User: A phenylalanine on a strand of this target, a putative hydrolase from Pseudomonadota, lies against two side chains of a 66-residue minibinder. How does the rest of the binder fit around it?

Target: MENSRIPGEHFFTTSDNTALFYRHWPTLQPGAKKVIVLFHRGHEHSGRLQHIVDELAMPDTAFYAWDARGHGQTSGPRGYSPSLARSVQDVDEFVRFAASDSQVGWKRWL

Starting binder: DKRLLVVFVEDKKNGYELDAIDQDGNTIYIKTDKKKGEATLIDSNGKQSTIPTKMAIQAYRDFANQ

This is the structural model for those sequences.
């Protein structure tokens, strides 16, 4: 089975009104509701993750991957995050967004 | 029910790392080695093994499909 996917390129807006760039690889199987949200580490961006999405070869799974503040196509000073708390909140907000966008339930860790 | 995984990922020259957490707090960690064709796998119980990369990826898929 060929697992080539072309991601959509989008932005989502955080609660502090910052636009974060993300890539979205839709499922190849209509109706599938499984989601993986990928978070790159420092010095990276979501564009580097294509080969990993392809190697995982999961056609029933949508993938979401952002460019964190100051990385890749997300604007702002390179490498800058206002605080650790903001960074944690960004993760929570993006996971919730991805779940809502894919119509998949998500439990809150609180 | 469908599942969502949160995965922290690092792409390196000789492979990549995936640190995945499901909605129940279960984890799987994979660190691949392109040159050796092997991966380190750590399951939810903390058991570490070194196995062929294809097997580690299949374990990851099995984890995601629980």
């Amino acid at each position: 089975m060929e697992n080539s996917r072309i991601p959509g390129e989008h932005f989502f807006t955080t609660s502090d009104n910052t636009a974060l760039f993300y890539r979205h690889w839709p499922t190849l199987q209509p109706g599938a509701k499984k989601v993986i949200v990928l978070f790159h580490r420092g010095h990276e961006h979501s564009g580097r993750l294509q080969h990993i999405v392809d190697e995982l070869a999961m056609p029933d799974t949508a993938f979401y991957a952002w460019d964190a503040r100051g990385h890749g196509q997300t604007s702002g000073p390179r490498g800058y995050s206002p605080s650790l708390a903001r960074s944690v909140q960004d993760v929570d907000e993006f996971v919730r967004f991805a779940a809502s966008d894919s119509q998949v339930g998500w439990k809150r860790w609180l | 029910d469908k599942r969502l995984l949160v995965v922290f990922v690092e792409d390196k020259k000789n492979g990549y790392e995936l640190d995945a957490i499901d909605q129940d707090g279960n984890t799987i960690y994979i660190k691949t080695d392109k040159k050796k064709g092997e991966a380190t796998l750590i399951d939810s119980n903390g058991k570490q093994s070194t196995i062929p990369t294809k097997m580690a990826i299949q374990a990851y898929r099995d984890f995601a499909n629980q």

Advisor: That is the target's Phe39, flanked by the binder's Val6 and Phe8. The binder's first strand pairs with the target's through backbone hydrogen bonds from Val35 to Arg41. Its second strand and helix meet the target's helix around Ile52, Glu55 and Leu56. All structures and outcomes here are model predictions, and experiments might disagree.

User: Is the binder's M55A mutant stronger or weaker than the running best, the starting design?

Advisor: Neither; it is predicted to be about on par. This helix position makes no lasting contact with the target as methionine or alanine.

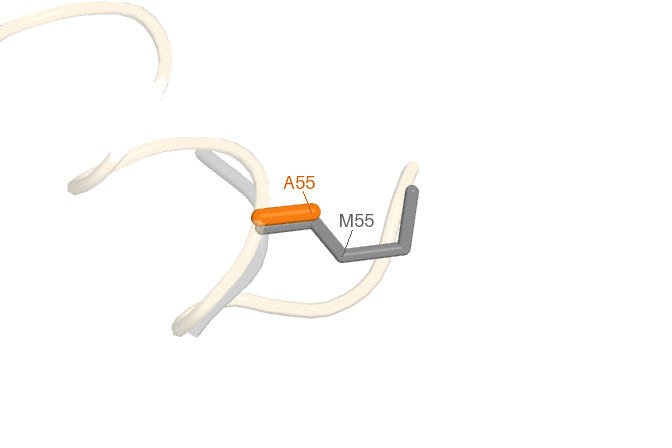
M55A, with no target residue near enough to draw; close-ups show old side chains in gray, new ones in orange and target residues in blue. Throughout, dashed lines are the polar contacts of just the one model drawn; the text counts only contacts that most of the models share.

User: Is it correct that D11Q outperforms the running best?

Advisor: No, predicted performance is level. Asp11, on the first strand, forms a salt bridge with the target's Arg48 and hydrogen bonds with Glu44 and His51. Glutamine loses the bridge but bonds to Glu44, His51 and the Arg48 backbone, which may compensate.

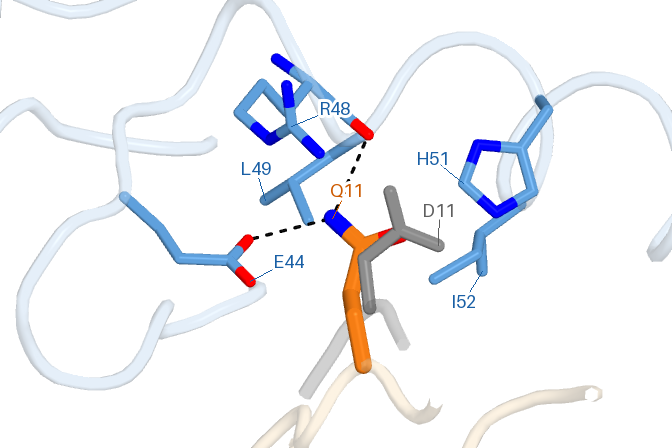
D11Q beside target Glu44, Arg48 and His51.

User: Does Q23Y+R61K compromise recognition of the target?

Advisor: Yes, predicted recognition suffers. In a binder loop, Tyr23 keeps glutamine's contact with the target's Trp106 and adds Lys107. On the helix, Lys61 still meets the target's Met58 and Leu56 backbone, and adds a bond to the Ala57 backbone. These contacts don't explain the loss, and neither replacement can be singled out.

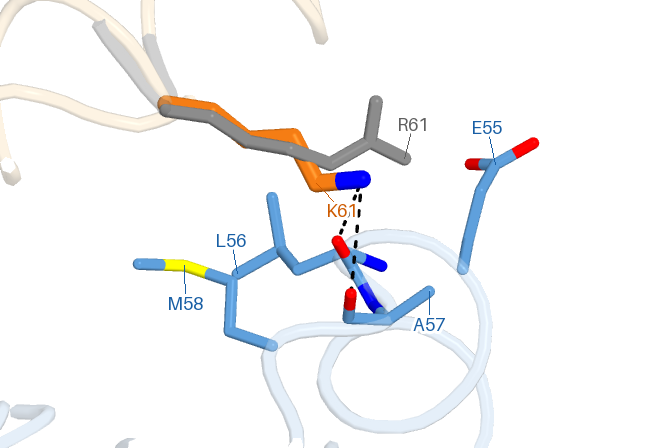
R61K beside target Leu56, Ala57 and Met58.

User: Could D24N weaken the interaction?

Advisor: Unlikely; it should stay similar. Neither side chain at this loop position holds on to the target, so the charge seems dispensable.

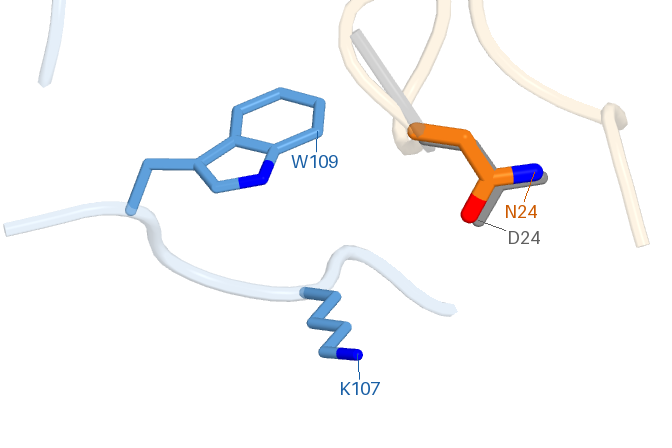
D24N near target Lys107 and Trp109.

User: True or false: D24Q would cost some binding.

Advisor: False; binding is predicted to hold. The longer amide finds no regular partner on the target either.

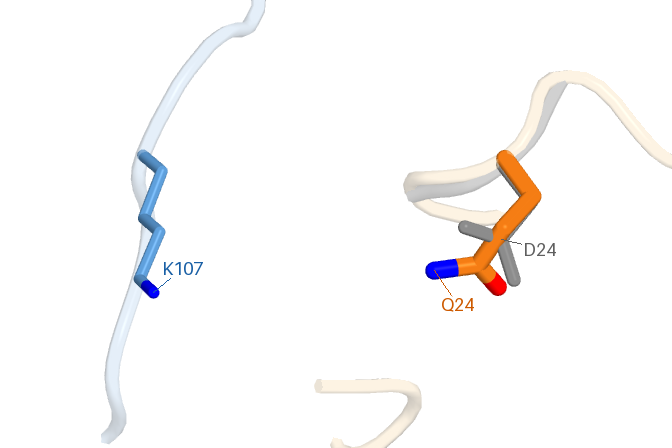
D24Q near target Lys107.

User: Does I21L make a stronger or weaker binder?

Advisor: Neither, in the prediction. On the second strand, leucine reaches the target's Trp109, which isoleucine does not consistently touch, but the contact brings no evident benefit.

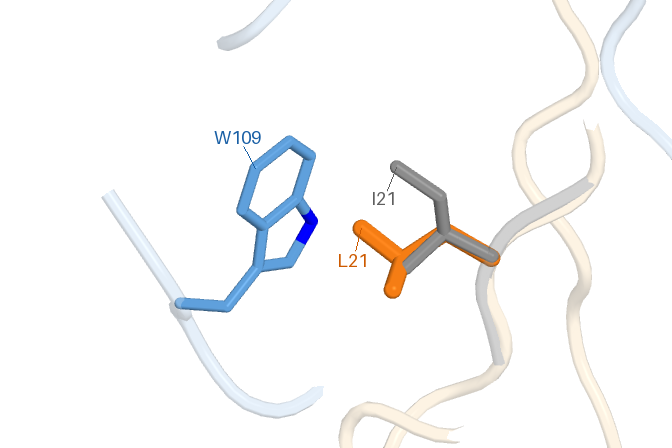
I21L beside target Trp109.

User: Is it right to say I57K beats the running best?

Advisor: No, it is predicted to underperform. Ile57, on the binder's helix, rests against the target's Glu55 and Leu56, while lysine keeps only Glu55. The binder's Tyr16 also loses Glu55, hydrogen bond included, and its Leu18 loses Leu56. A charged side chain probably suits this nonpolar cluster poorly, even with a glutamate nearby.

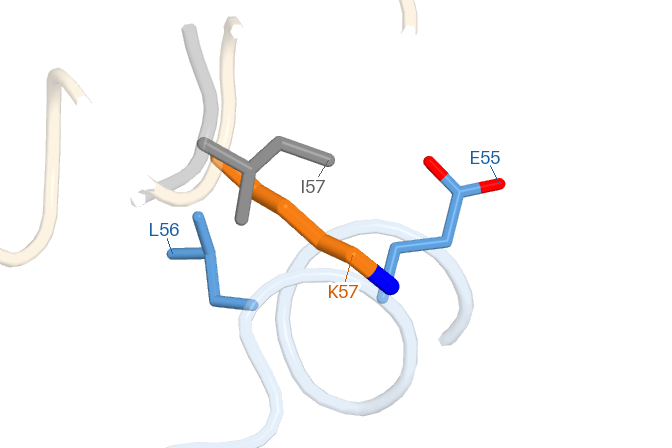
I57K beside target Glu55 and Leu56.

User: Does L4V impair recognition?

Advisor: No, modelled recognition is unaffected. Leu4, on the first strand, nestles among the target's Val35, Val37, Val95, Ala99 and Trp106. The shorter valine only grazes that patch and misses Trp106, as does the binder's Gln23 in this mutant. The contacts don't explain why that is tolerated.

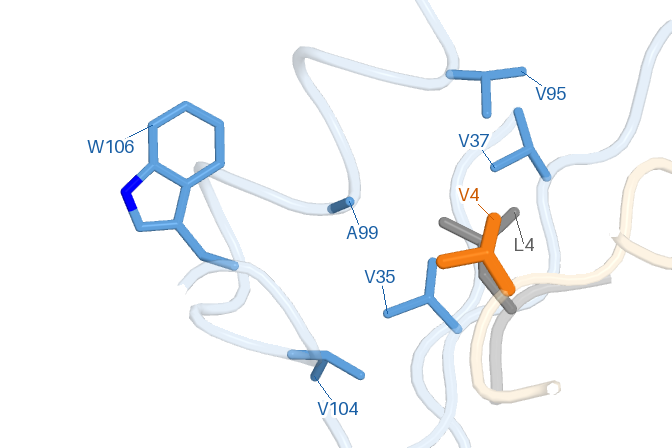
L4V among target Val35, Val37, Val95, Ala99 and Trp106.

User: Could L5Q+R61M weaken the interaction?

Advisor: Yes, it likely does, according to the prediction. Gln5 keeps leucine's backbone bonds to the target's Val35 and Val37, but sets a polar group against Ile36. Met61 touches the target's Leu56 and Met58 yet lacks arginine's hydrogen bond to the Leu56 backbone. Either change could be responsible.

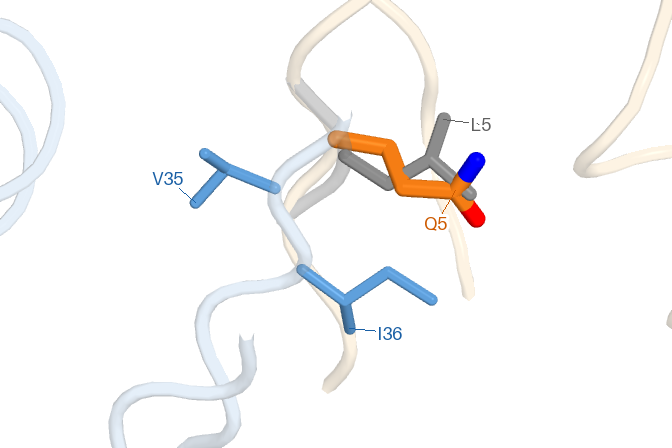
L5Q beside target Val35 and Ile36.

User: True or false: D11P gives up some binding.

Advisor: True, a loss is predicted. Proline only touches the target's Glu44, giving up the hydrogen bonds and the Arg48 salt bridge. Since glutamine manages without that bridge, the likelier problem is that proline offers little in exchange and, lacking an amide hydrogen, fits a strand badly.

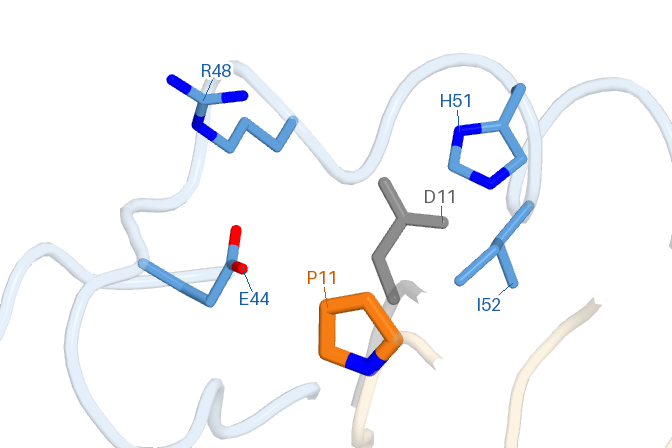
D11P beside target Glu44, Arg48 and His51.

User: Is V6W+D24Y stronger or weaker than the running best?

Advisor: Weaker, by prediction. Trp6 meets the target's Phe39 and Val95 just as valine does, Tyr24 stays unengaged, and the binder's Leu4 loses the target's Ala99. Crowding by the large ring at position 6 is plausible, though the paired replacement leaves that uncertain.

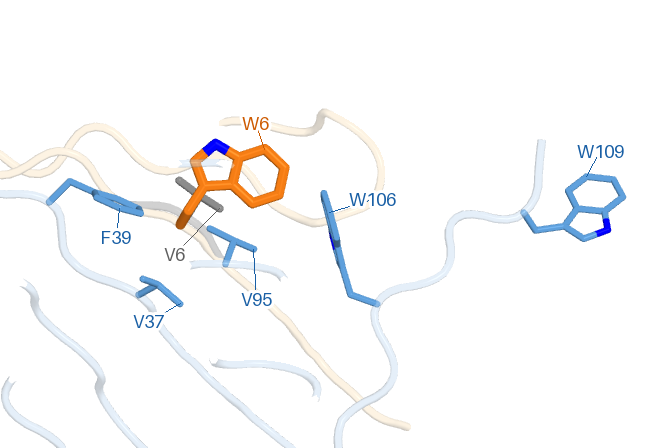
V6W among target Phe39, Val95 and Trp109.

User: Would it be correct to say I21V outperforms the running best?

Advisor: No, the two are computed to be comparable. Valine picks up the target's Trp109, as leucine does, again without apparent gain.

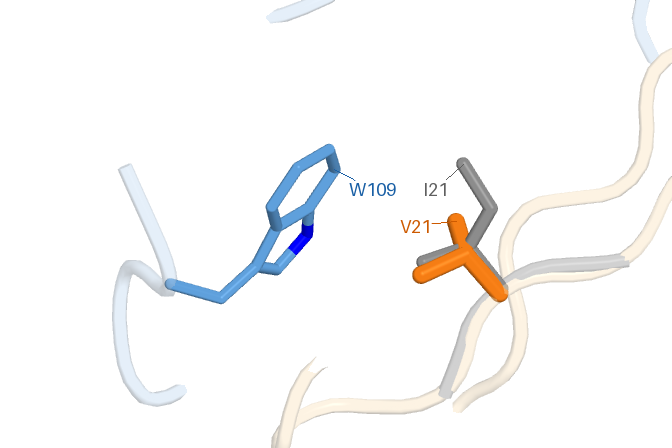
I21V beside target Trp109.

User: Does V6I compromise recognition?

Advisor: No, it is expected to be unchanged. Isoleucine keeps valine's contacts with the target's Phe39 and Val95. It has the same strand-friendly branching, and there seems to be room for its extra carbon.

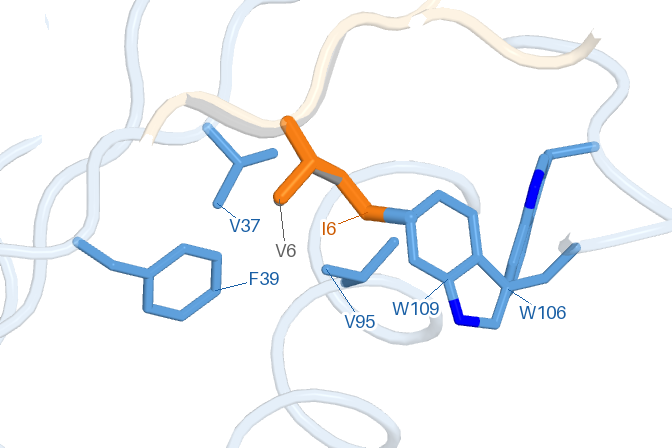
V6I among target Val37, Phe39 and Val95.

User: Might A64K weaken the interaction?

Advisor: Unlikely; it should remain much the same. Ala64, late in the binder's helix, just brushes the target's Lys34 and Met58. Lysine lies along Ile36 and Met58, perhaps using its nonpolar stem, but the added contact yields no clear advantage.

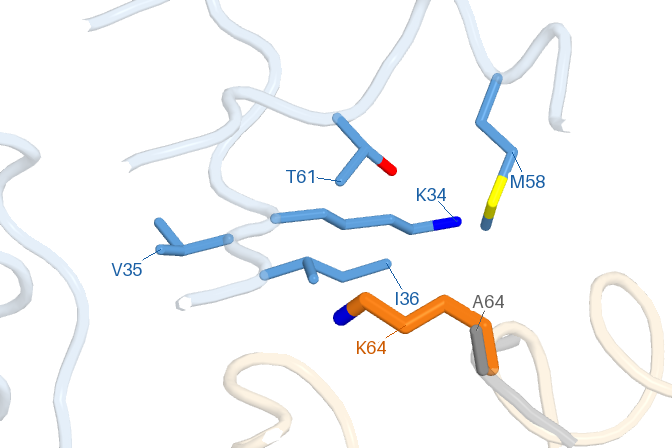
A64K beside target Lys34, Ile36 and Met58.

User: True or false: I21A would cost binding.

Advisor: False; predicted binding is retained. Alanine, like isoleucine, has no persistent target contact. With leucine and valine also level, side-chain size here appears to matter little.

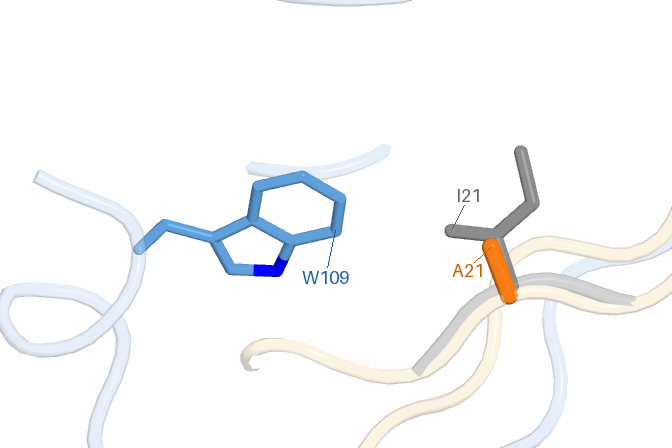
I21A near target Trp109.

User: Is the R3V mutant stronger or weaker?

Advisor: Neither; it is modelled as about equal. This loop residue bonds to the target's Val35 from backbone to backbone, which valine can do as well as arginine. So far no replacement has been carried forward.

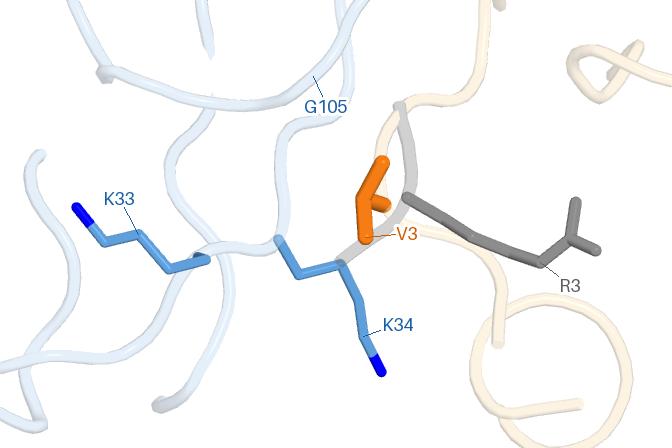
R3V near target Lys33, Lys34 and Gly105.

User: Is it correct that D1S+D11L outperforms the running best?

Advisor: Correct; it is predicted to bind better and becomes the running best. Position 1 stays clear of the target as aspartate or serine. Leu11 trades aspartate's polar bonds for packing against the target's Glu44, Arg48 and Leu49. Nearby, the binder's Val9 gains the target's Leu38, Tyr16 gains His51, and Leu18 shifts from Leu56 to Ile52.

Those neighboring gains also appear with glutamine, which is only level. Leucine's own nonpolar contact with Leu49, which neither glutamine nor proline makes, is therefore a more plausible cause, although a contribution from D1S cannot be excluded.

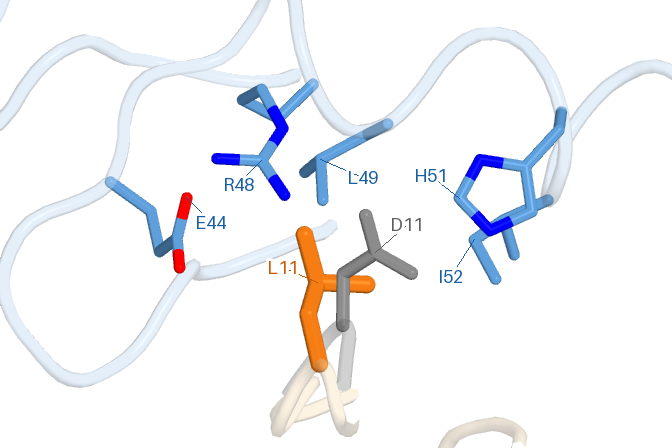
D11L among target Glu44, Arg48 and Leu49.

User: Does adding Y60F to that mutant compromise recognition?

Advisor: No, predicted recognition improves, and the replacement is kept. In the D1S+D11L mutant, Tyr60 on the binder's helix touches only the target's Leu56. Phenylalanine reaches both Leu56 and Ile36, and the binder's Gln23 gains a bond to the target's Gly105 backbone. Tyrosine's hydroxyl forms no hydrogen bond with the target, so removing it probably lets the ring sit more comfortably on this nonpolar surface.

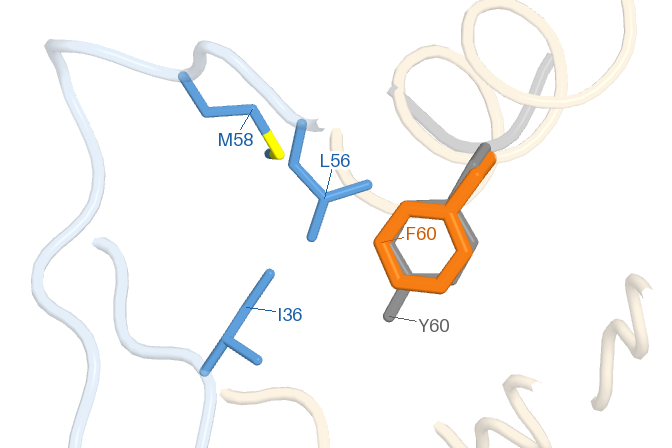
Y60F beside target Ile36, Leu56 and Met58.

User: Which design comes out best overall?

Advisor: D1S+D11L+Y60F, which is predicted to bind far better than the starting design, with a confidently modelled interface.

Final binder: SKRLLVVFVELKKNGYELDAIDQDGNTIYIKTDKKKGEATLIDSNGKQSTIPTKMAIQAFRDFANQ

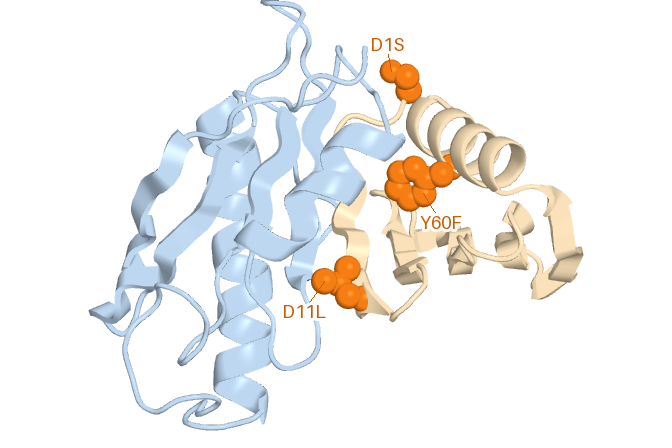
The final complex, with the target in pale blue, the binder in pale orange and side chains that differ from the start as orange spheres.

User: What does this target want from a binder?

Advisor: The predictions favor a strand that pairs with the target's Val35 to Arg41 through the backbone of binder positions 3, 5, 7 and 9. Nonpolar side chains line it: leucine or valine at 4, valine or isoleucine at 6, and Phe8 cover the target's Val95 and Phe39 region, while Leu5, Val7 and Val9 meet Ile36, Leu38 and Leu49. Leucine appears best of the residues tried at 11, judging from a paired replacement.

Around the target's Ile52 to Met58, the favored design has Tyr16 bonding to Glu55, Leu18 against Ile52, nonpolar Ile57 and Phe60 against Leu56, and Arg61 bonding to the target's backbone. Binder positions 3, 21, 24, 55 and 64 tolerate the single replacements tried.

The predictions argue against proline at 11 and lysine at 57. Tryptophan at 6, glutamine at 5, tyrosine at 23 or 24, and replacing Arg61 also call for caution, though each appears only within a pair predicted to weaken binding.